Target, the DUF4258 domain-containing protein from a Bacteroidota bacterium: MDFVYSKHALIQIELRNLPVSAVEDVLRNPDRIINDVADVLVYQKVVIEAGKSYLYRVFVNASKTPGMVITAYRTSKTDKYENKI

Binder, a nanobody (VHH), starting sequence: DVQLVESGGGLVHPGGSLRLSCAASGRTSGTKFMGWFRQAPGKDREFVAAIVLRVGSTYYADSVQGRFTISRDNDKNSVYLQMNSLKPEDTAVYYCAATNSNYSTRRAGDWDYWGRGTQVTVSS

Computed backbone of the complex, before any changes:
Amino acid sequence: MDFVYSKHALIQIELRNLPVSAVEDVLRNPDRIINDVADVLVYQKVVIEAGKSYLYRVFVNASKTPGMVITAYRTSKTDKYENKI
Amino acid sequence: DVQLVESGGGLVHPGGSLRLSCAASGRTSGTKFMGWFRQAPGKDREFVAAIVLRVGSTYYADSVQGRFTISRDNDKNSVYLQMNSLKPEDTAVYYCAATNSNYSTRRAGDWDYWGRGTQVTVSS
Repeated sequence: MDFVYSKHALIQIELRNLPVSAVEDVLRNPDRIINDVADVLVYQKVVIEAGKSYLYRVFVNASKTPGMVITAYRTSKTDKYENKI
Repeated sequence: DVQLVESGGGLVHPGGSLRLSCAASGRTSGTKFMGWFRQAPGKDREFVAAIVLRVGSTYYADSVQGRFTISRDNDKNSVYLQMNSLKPEDTAVYYCAATNSNYSTRRAGDWDYWGRGTQVTVSS
């Protein structure tokens, strides 16, 4: 396993009803990896769920190995993030 | 502004190993990602592996996951691709790529700098 999850990330994944398999797919096969502040990376992927596009954003603290997932969410506003990169 | 020079290609039998090197020179202080793409005859350039230079996080194409390892030496402005368990379908020209962008993608068109490539041939 190449990632660990913080308690906060596990709570957010559950509260936001994110399939764990989708979060794992984003981490394994991202469309983009973005440098955020400090040693945080944002793994992004557009995922089709029930015919609708969602952008998954998974935040990883990469200051140590293995990297730690610190939060995740998905958004249907995929155009917004494509223009910001 | 950034020059990339690959080395380490060659001919190897299936199941063999090779290690590719890529040395970056020029204005490298702004470079945030380096990676490898490959191009087989008659095909488009395809993503192989990338590394986040600051923190060392890596990601791979599915076809090479578990067989290839990208690594870095920031002091030498270099990245490496260790290729194990090579298969005939790995035959291609391998290109080192780099970008100053704050993100990396699997799309060749999003990368700023390219080496001239090194040939890898896997054949019985």

Residues are numbered sequentially along each chain as shown, so the nanobody numbers do not follow an antibody scheme. Every structure and every outcome here is computed: a verdict reflects how a structure prediction model sees the interface, and nothing has been measured at the bench.

The site on the target centers on a strand running through Asp31, Arg32, Ile33 and Ile34, with loop residues Asn29 and Pro30 before it and Asn35 after it. Nearby lie Leu41, on another strand, and the loop residues Asp39 and Ala62. The surface is mixed: greasy side chains sit beside charged ones, and the strand offers backbone groups for hydrogen bonding.

In the starting model, the binder's CDR3 covers the strand. Asn102 and Ser104 make backbone-to-backbone hydrogen bonds with target Asn35 and Ile33, Tyr103 and Thr105 rest against Arg32, and Arg106 reaches Asn29 and Pro30. Phe33 in CDR1 covers Ile33 and Asn35. In CDR2, Val52 and Val55 meet Leu41, Arg54 forms a salt bridge with Asp39, and Tyr59 lies on Pro30 and Ile33. This is the first parent sequence, and each round changes whichever parent sequence is current.

## Round 1: Arg106Ser

Entry type: variant. Change: Arg106Ser, in CDR3. Predicted verdict: destabilizing for binding. In the parent sequence, the Arg106 side chain lies against target Asn29 and hydrogen-bonds to the backbone of Pro30. With Ser106 the model gives no reliable placement, so no replacement contacts can be read. Serine is short and uncharged, and the loss of reach and positive charge probably matters here. The parent sequence stays as it is.

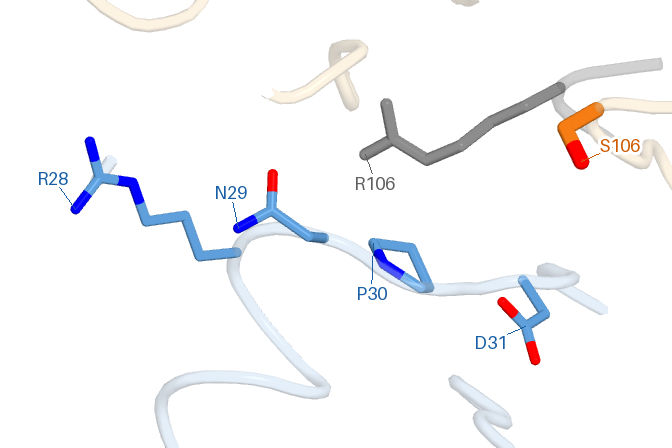
Close-up of Arg106Ser, with the old side chain in gray, the new one in orange and target residues Arg28, Asn29, Pro30 and Asp31 in blue. These views use one predicted model apiece and draw its polar contacts as dashes; some don't hold up in repeat predictions, and the text doesn't count them.

## Round 2: Phe33Leu

Phe33Leu, in CDR1, appears strongly detrimental to binding in the prediction. Phe33 covers target Ile33 and Asn35 in the parent sequence, while the model cannot settle on a trustworthy position for Leu33. Leucine is still greasy, so the likely loss is the broad, flat aromatic ring. The parent sequence is unchanged.

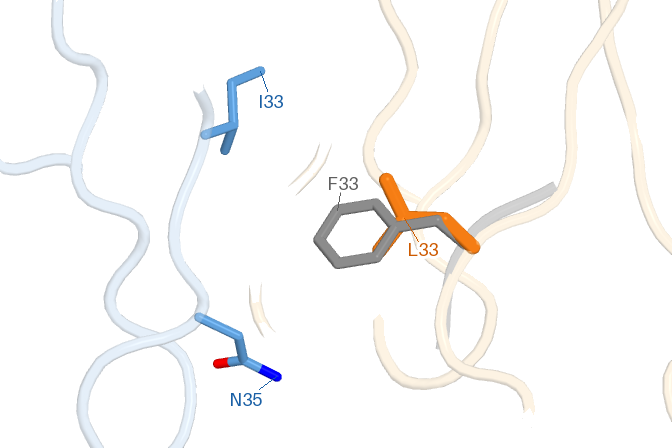
Close-up of Phe33Leu with target residues Ile33 and Asn35.

## Round 3: Asn102Ser

The binder bearing Asn102Ser, in CDR3, is predicted to hold the target about as well as the parent sequence. Asn102 bonds to target Asn35 twice, backbone to backbone and from its side chain to the Asn35 backbone, and also lies against that residue. Ser102 keeps the backbone-to-backbone bond and hydrogen-bonds to Asp36 instead. One polar contact seems to stand in for another. The change is not carried forward.

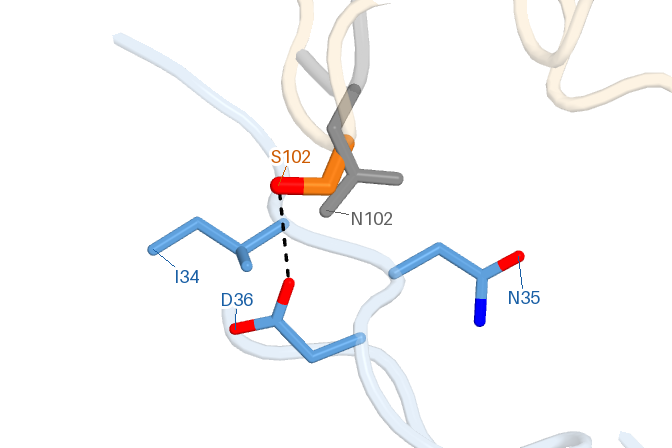
Close-up of Asn102Ser with target residues Ile34, Asn35 and Asp36.

## Round 4: Phe33Val

Entry type: variant. Change: Phe33Val, in CDR1. Predicted verdict: strongly destabilizing for binding. The parent Phe33 covers target Ile33 and Asn35; the pose modelled for Val33 is too uncertain to interpret. Valine is smaller than phenylalanine and has no ring, which probably leaves Ile33 poorly covered. The parent sequence stands.

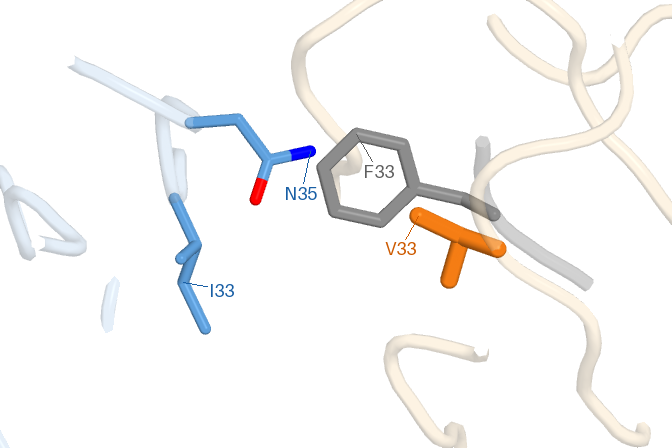
Close-up of Phe33Val with target residues Ile33 and Asn35.

## Round 5: Thr105Ile

Thr105Ile, in CDR3, appears strongly detrimental to binding by the model's estimate. Thr105 rests against target Arg32 in the parent sequence, and Ile105 has no dependable modelled position. Isoleucine swaps a hydroxyl for a larger, wholly greasy side chain, perhaps a poor match for a charged arginine. The parent sequence is kept.

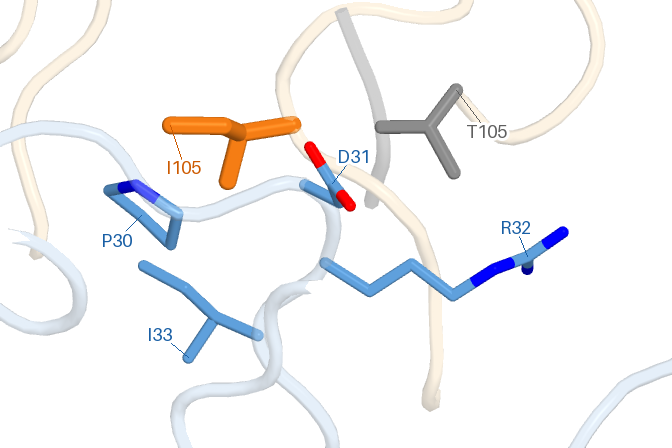
Close-up of Thr105Ile with target residues Pro30, Asp31, Arg32 and Ile33.

## Round 6: Arg106Tyr

The binder bearing Arg106Tyr, in CDR3, is predicted to hold the target worse than the parent sequence. Arg106 touches target Asn29 and hydrogen-bonds to the Pro30 backbone; Tyr106 lies against Asp31 instead. Nearby, binder Asn102 trades its side-chain contacts with Asn35 for a hydrogen bond to Asp36. Tyrosine brings size but no positive charge, which may be what the position misses. The change is dropped.

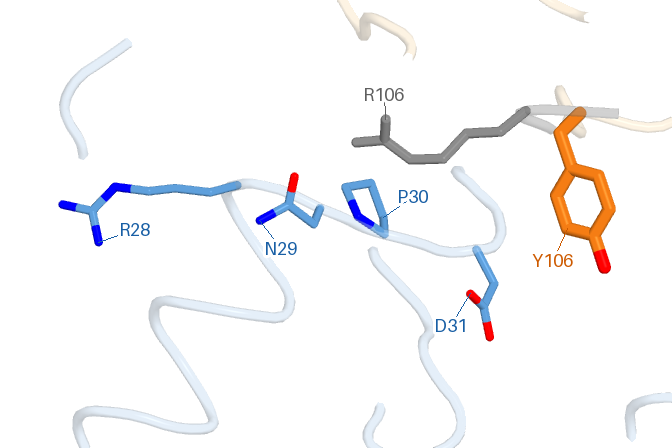
Close-up of Arg106Tyr with target residues Arg28, Asn29, Pro30 and Asp31.

## Round 7: Ser104Trp

Entry type: variant. Change: Ser104Trp, in CDR3. Predicted verdict: strongly destabilizing for binding. Ser104 contributes a backbone-to-backbone hydrogen bond with target Ile33, and its side chain has no listed contact. For Trp104 the model offers no pose worth reading. Tryptophan is far larger than serine, and its bulk may not fit where the chains run this close. The parent sequence remains.

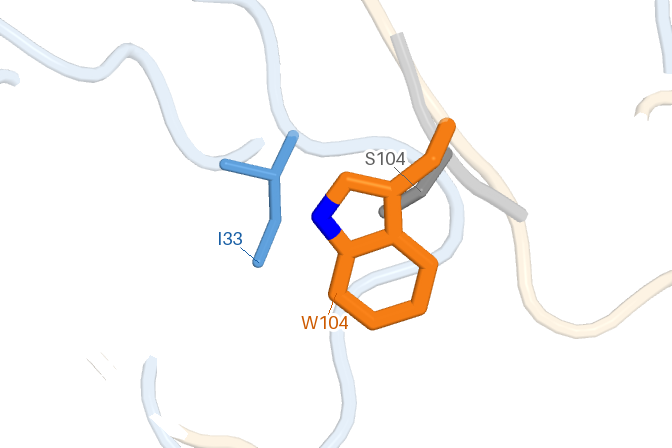
Close-up of Ser104Trp with target residue Ile33.

## Round 8: Tyr103Ser

Tyr103Ser, in CDR3, appears inconsequential for binding in the prediction. Tyr103 spreads over target Arg32, Ile34 and Ile85. Ser103 keeps only Arg32, touching it and adding a hydrogen bond, while binder Asn102 and Arg106 lose their packing against Asn35 and Asn29. The contacts alone would suggest a loss, so they do not explain the even result. The parent sequence keeps Tyr103.

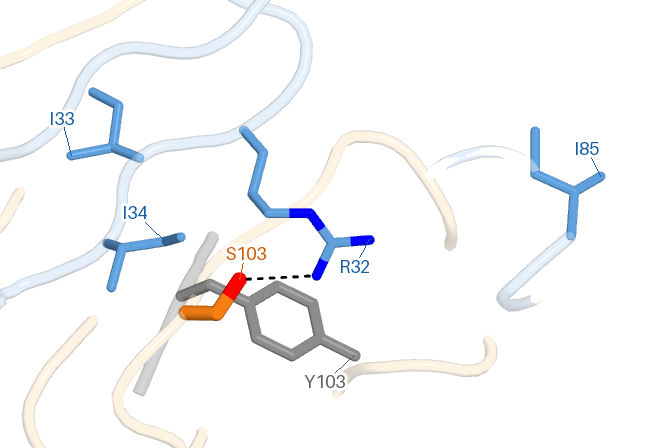
Close-up of Tyr103Ser with target residues Arg32, Ile33, Ile34 and Ile85.

## Round 9: Ser57Phe

The binder bearing Ser57Phe, in CDR2, is predicted to hold the target better than the parent sequence. Ser57 sits at the edge of the interface, with only slight contact to target Leu41, Tyr43 and Ala62. Phe57 lies across Met1, Phe3, Leu41, Ala62 and Gly67. A large aromatic side chain likely suits this mostly greasy patch better than a small polar one. Phe57 is carried forward into the new parent sequence.

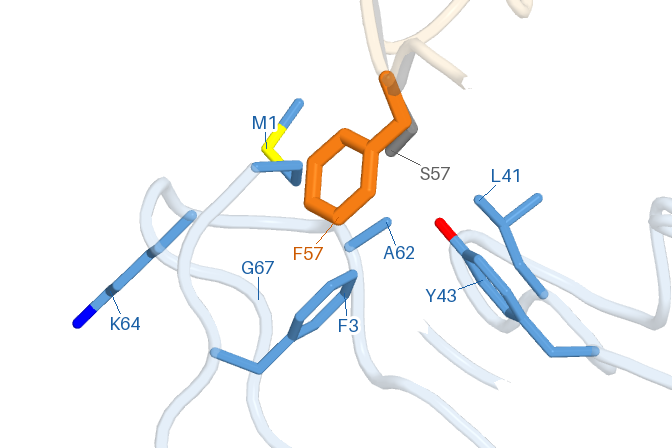
Close-up of Ser57Phe with target residues Met1, Phe3, Leu41, Tyr43, Ala62, Lys64 and Gly67.

## Round 10: Tyr103Trp

Entry type: variant. Change: Tyr103Trp, in CDR3. Predicted verdict: strongly destabilizing for binding. Tyr103 in the current parent sequence lies on target Arg32 and Ile34, and Trp103 is modelled on the same two residues. The contacts therefore do not explain the drop; the extra bulk of tryptophan is a possible cause, no more. The parent sequence keeps Tyr103.

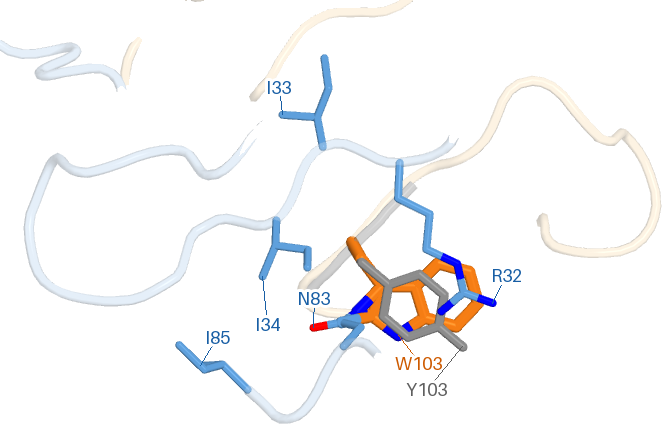
Close-up of Tyr103Trp with target residues Arg32, Ile33, Ile34, Asn83 and Ile85.

## Round 11: Arg106Met

Arg106Met, in CDR3, appears strongly detrimental to binding by the model's estimate. The parent Arg106 lies against target Asn29 and hydrogen-bonds to the Pro30 backbone. Met106 keeps a greasy contact with Pro30 but has no such bond. Elsewhere, binder Phe33 loses Ile33, Tyr59 loses Pro30, and Asp62 loses a hydrogen bond to Asn29. Methionine is long but uncharged, so length alone does not seem to replace arginine. The parent sequence is unchanged.

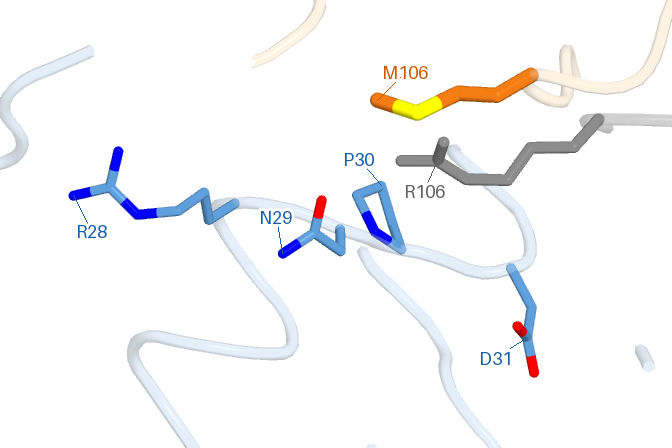
Close-up of Arg106Met with target residues Arg28, Asn29, Pro30 and Asp31.

## Round 12: Phe57Leu

The binder bearing Phe57Leu, in CDR2, is predicted to hold the target far worse than the parent sequence. Phe57 covers target Met1, Phe3, Leu41, Ala62 and Gly67, whereas Leu57 gets no confident placement. Leucine is greasy but smaller and not aromatic, so this patch probably needs the ring's breadth as well as its oiliness. Phe57 stays in the parent sequence.

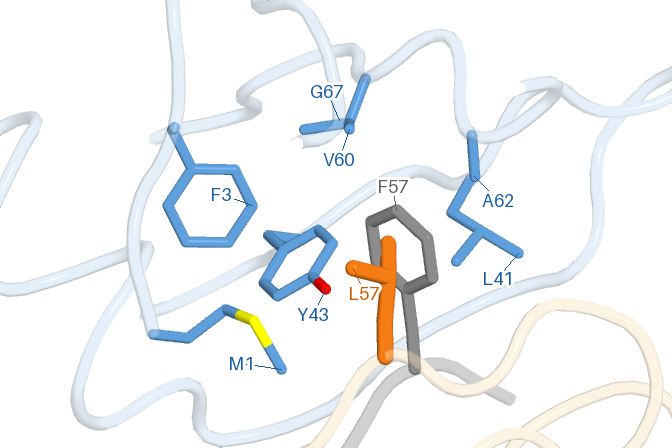
Close-up of Phe57Leu with target residues Met1, Phe3, Leu41, Tyr43, Val60, Ala62 and Gly67.

## Round 13: Ser104Ala

Entry type: variant. Change: Ser104Ala, in CDR3. Predicted verdict: stabilizing for binding. Both residues make the same backbone-to-backbone hydrogen bond with target Ile33. Around them, binder Val52 now meets Asn35, and the Asn102 side chain hydrogen-bonds to Asp36. The serine hydroxyl had no listed partner on the target, so removing it may spare the cost of burying an unsatisfied polar group. Ala104 joins Phe57 in the new parent sequence.

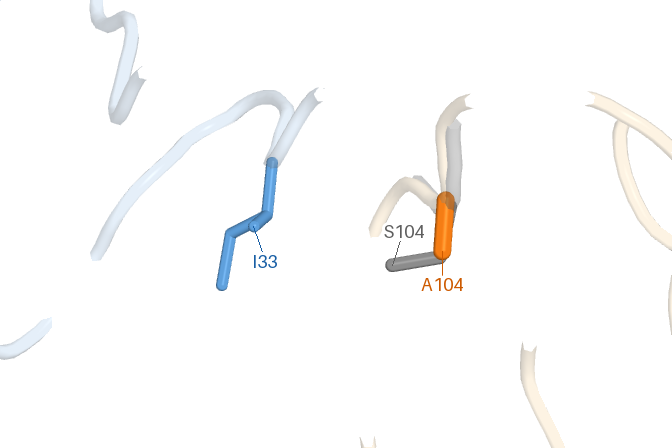
Close-up of Ser104Ala with target residue Ile33.

## Round 14: Tyr59Leu

Tyr59Leu, in CDR2, appears beneficial to binding in the prediction. Tyr59 lies on target Pro30 and Ile33, and Leu59 covers the same pair. The contact list does not account for the gain, though a purely greasy side chain is a reasonable match for two greasy neighbors. Leu59 is carried forward with Phe57 and Ala104.

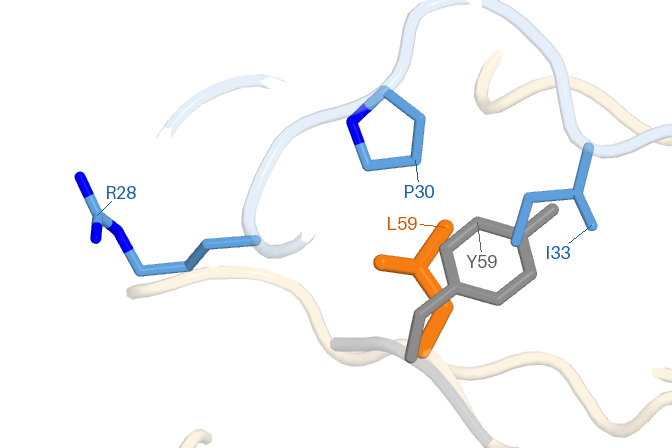
Close-up of Tyr59Leu with target residues Arg28, Pro30 and Ile33.

## Round 15: Ala104Ser

The binder bearing Ala104Ser, in CDR3, is predicted to hold the target worse than the parent sequence. The backbone-to-backbone bond with target Ile33 survives. Binder Val52 loses Asn35, Arg54 loses its packing on Ala38, and the Asn102 side chain returns from Asp36 to Asn35. As in round 13, the hydroxyl has no listed target partner, which again hints that a polar group is unwelcome here. Ala104 stays.

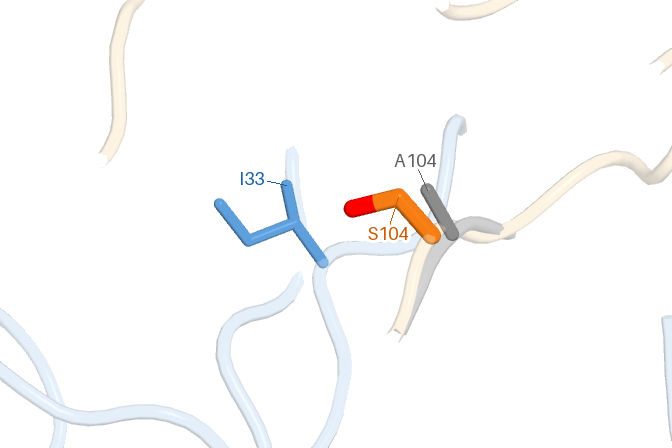
Close-up of Ala104Ser with target residue Ile33.

## Round 16: Arg106Phe

Entry type: variant. Change: Arg106Phe, in CDR3. Predicted verdict: strongly destabilizing for binding. In the current parent sequence, Arg106 is only loosely in touch with target Arg28, Asn29, Pro30 and Asp31. Phe106 makes firmer contact, with Pro30 and Ile33, yet binder Phe33 loses Ile33, Val52 loses Asn35 and Val55 loses Leu41. The new greasy contact seems not to repay the lost positive charge and the disturbed neighbors. The parent sequence keeps Arg106.

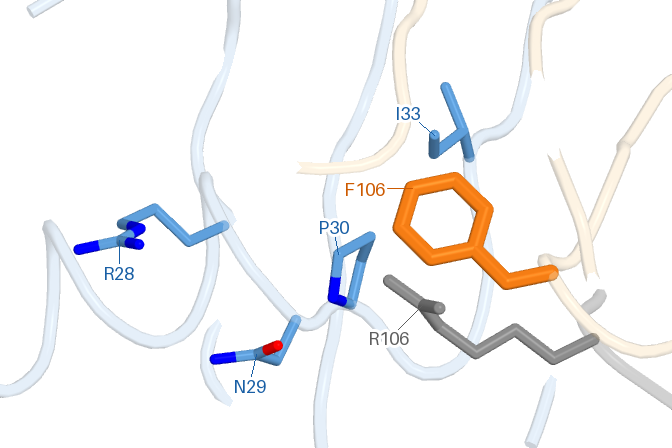
Close-up of Arg106Phe with target residues Arg28, Asn29, Pro30 and Ile33.

## Round 17: Asn102Tyr

Asn102Tyr, in CDR3, appears inconsequential for binding by the model's estimate. Asn102 pairs backbone to backbone with target Asn35, and its side chain hydrogen-bonds to Asp36. Tyr102 keeps the backbone pairing, lies against Ile34 and Asp36, and hydrogen-bonds to Lys84. New side-chain contacts appear to offset the lost one. The change is not carried forward.

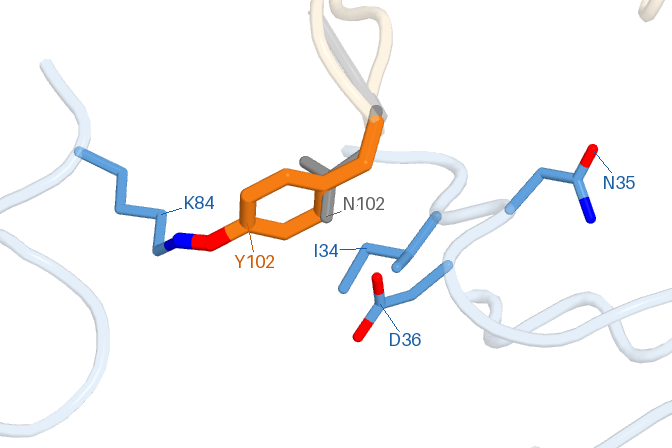
Close-up of Asn102Tyr with target residues Ile34, Asn35, Asp36 and Lys84.

## Round 18: Val55Asp

The binder bearing Val55Asp, in CDR2, is predicted to hold the target far worse than the parent sequence. Val55 nestles against target Asp39, Leu41 and Ala62; the modelled position of Asp55 cannot be trusted. Aspartate puts a negative charge near the like charge of Asp39 and beside greasy Leu41, a likely mismatch on both counts. Val55 stays.

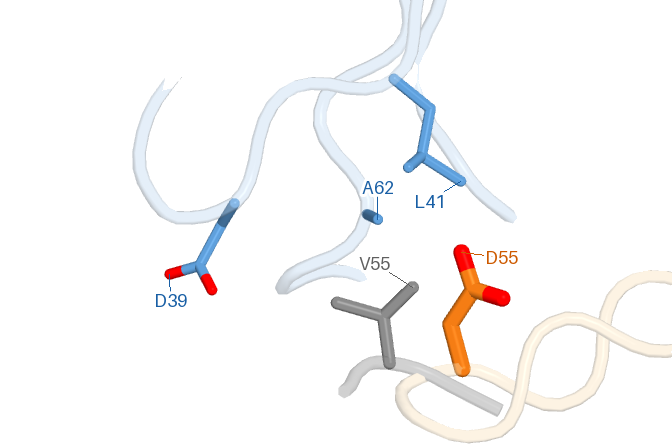
Close-up of Val55Asp with target residues Asp39, Leu41 and Ala62.

## Round 19: Phe33Ile

Entry type: variant. Change: Phe33Ile, in CDR1. Predicted verdict: strongly destabilizing for binding. Phe33 covers target Ile33 in the current parent sequence, and Ile33 of the binder has no clear modelled pose. Isoleucine is greasy but lacks the aromatic ring, the feature also missing from the leucine and valine versions. The parent sequence keeps Phe33.

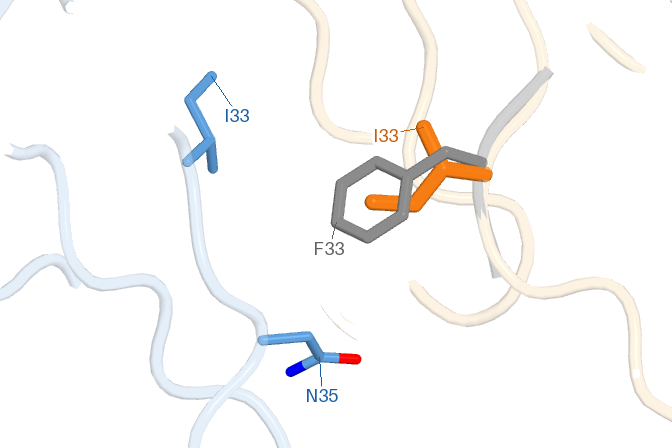
Close-up of Phe33Ile with target residues Ile33 and Asn35.

## The design that stands

The overall best is the parent sequence from round 14, which carries Ser57Phe + Tyr59Leu + Ser104Ala. It is predicted to bind far better than the starting sequence, and the model is confident of its interface.

Final binder sequence: DVQLVESGGGLVHPGGSLRLSCAASGRTSGTKFMGWFRQAPGKDREFVAAIVLRVGFTLYADSVQGRFTISRDNDKNSVYLQMNSLKPEDTAVYYCAATNSNYATRRAGDWDYWGRGTQVTVSS

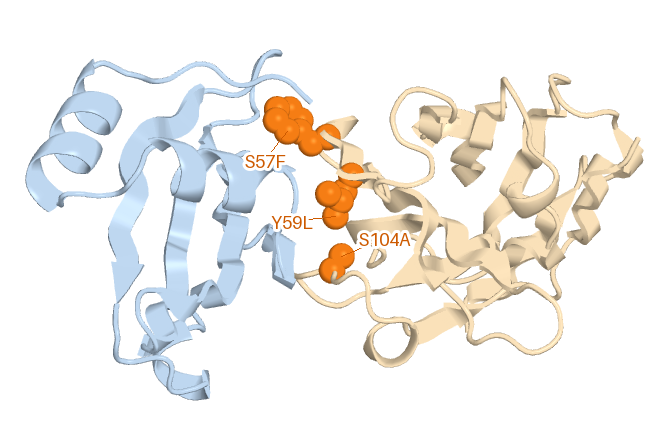
The whole final complex, with the target in pale blue, the binder in pale orange and the side chains that differ from the start as orange spheres.

## What this target wants from a binder

The predictions favor a broad aromatic side chain at two positions. Phe33, over target Ile33, outranks leucine, valine and isoleucine. Phe57, over the patch formed by Met1, Phe3, Leu41, Ala62 and Gly67, outranks both serine and leucine. Greasiness without a ring does not appear to be enough at either.

Along the target strand, the predictions favor keeping the backbone pairing with Ile33 and Asn35. Position 104 wants a very small, nonpolar side chain: alanine outranks serine in both directions, and tryptophan fares far worse. Position 102 is tolerant, since asparagine, serine and tyrosine come out about level, all with the backbone bond in place. Position 103 accepts tyrosine or serine but not tryptophan, for reasons the contacts leave open.

Position 106 favors arginine. Serine, tyrosine, methionine and phenylalanine all do worse, and a missing positive charge is the trait they share. Position 59 favors leucine over tyrosine on Pro30 and Ile33, though the cause is unclear. Position 55 wants a compact greasy residue and no negative charge near Asp39. Threonine is the safer choice at 105, where only isoleucine is tested against it. Val52 and Arg54 are never varied; their modelled contacts, including the salt bridge from Arg54 to Asp39, suggest keeping them.

The things to avoid, then, are ringless substitutes at 33 and 57, bulk at 104, loss of charge at 106 and acid at 55. More contact is not a reliable guide by itself: Phe106 touches the target more firmly than arginine does and is still predicted to bind far worse.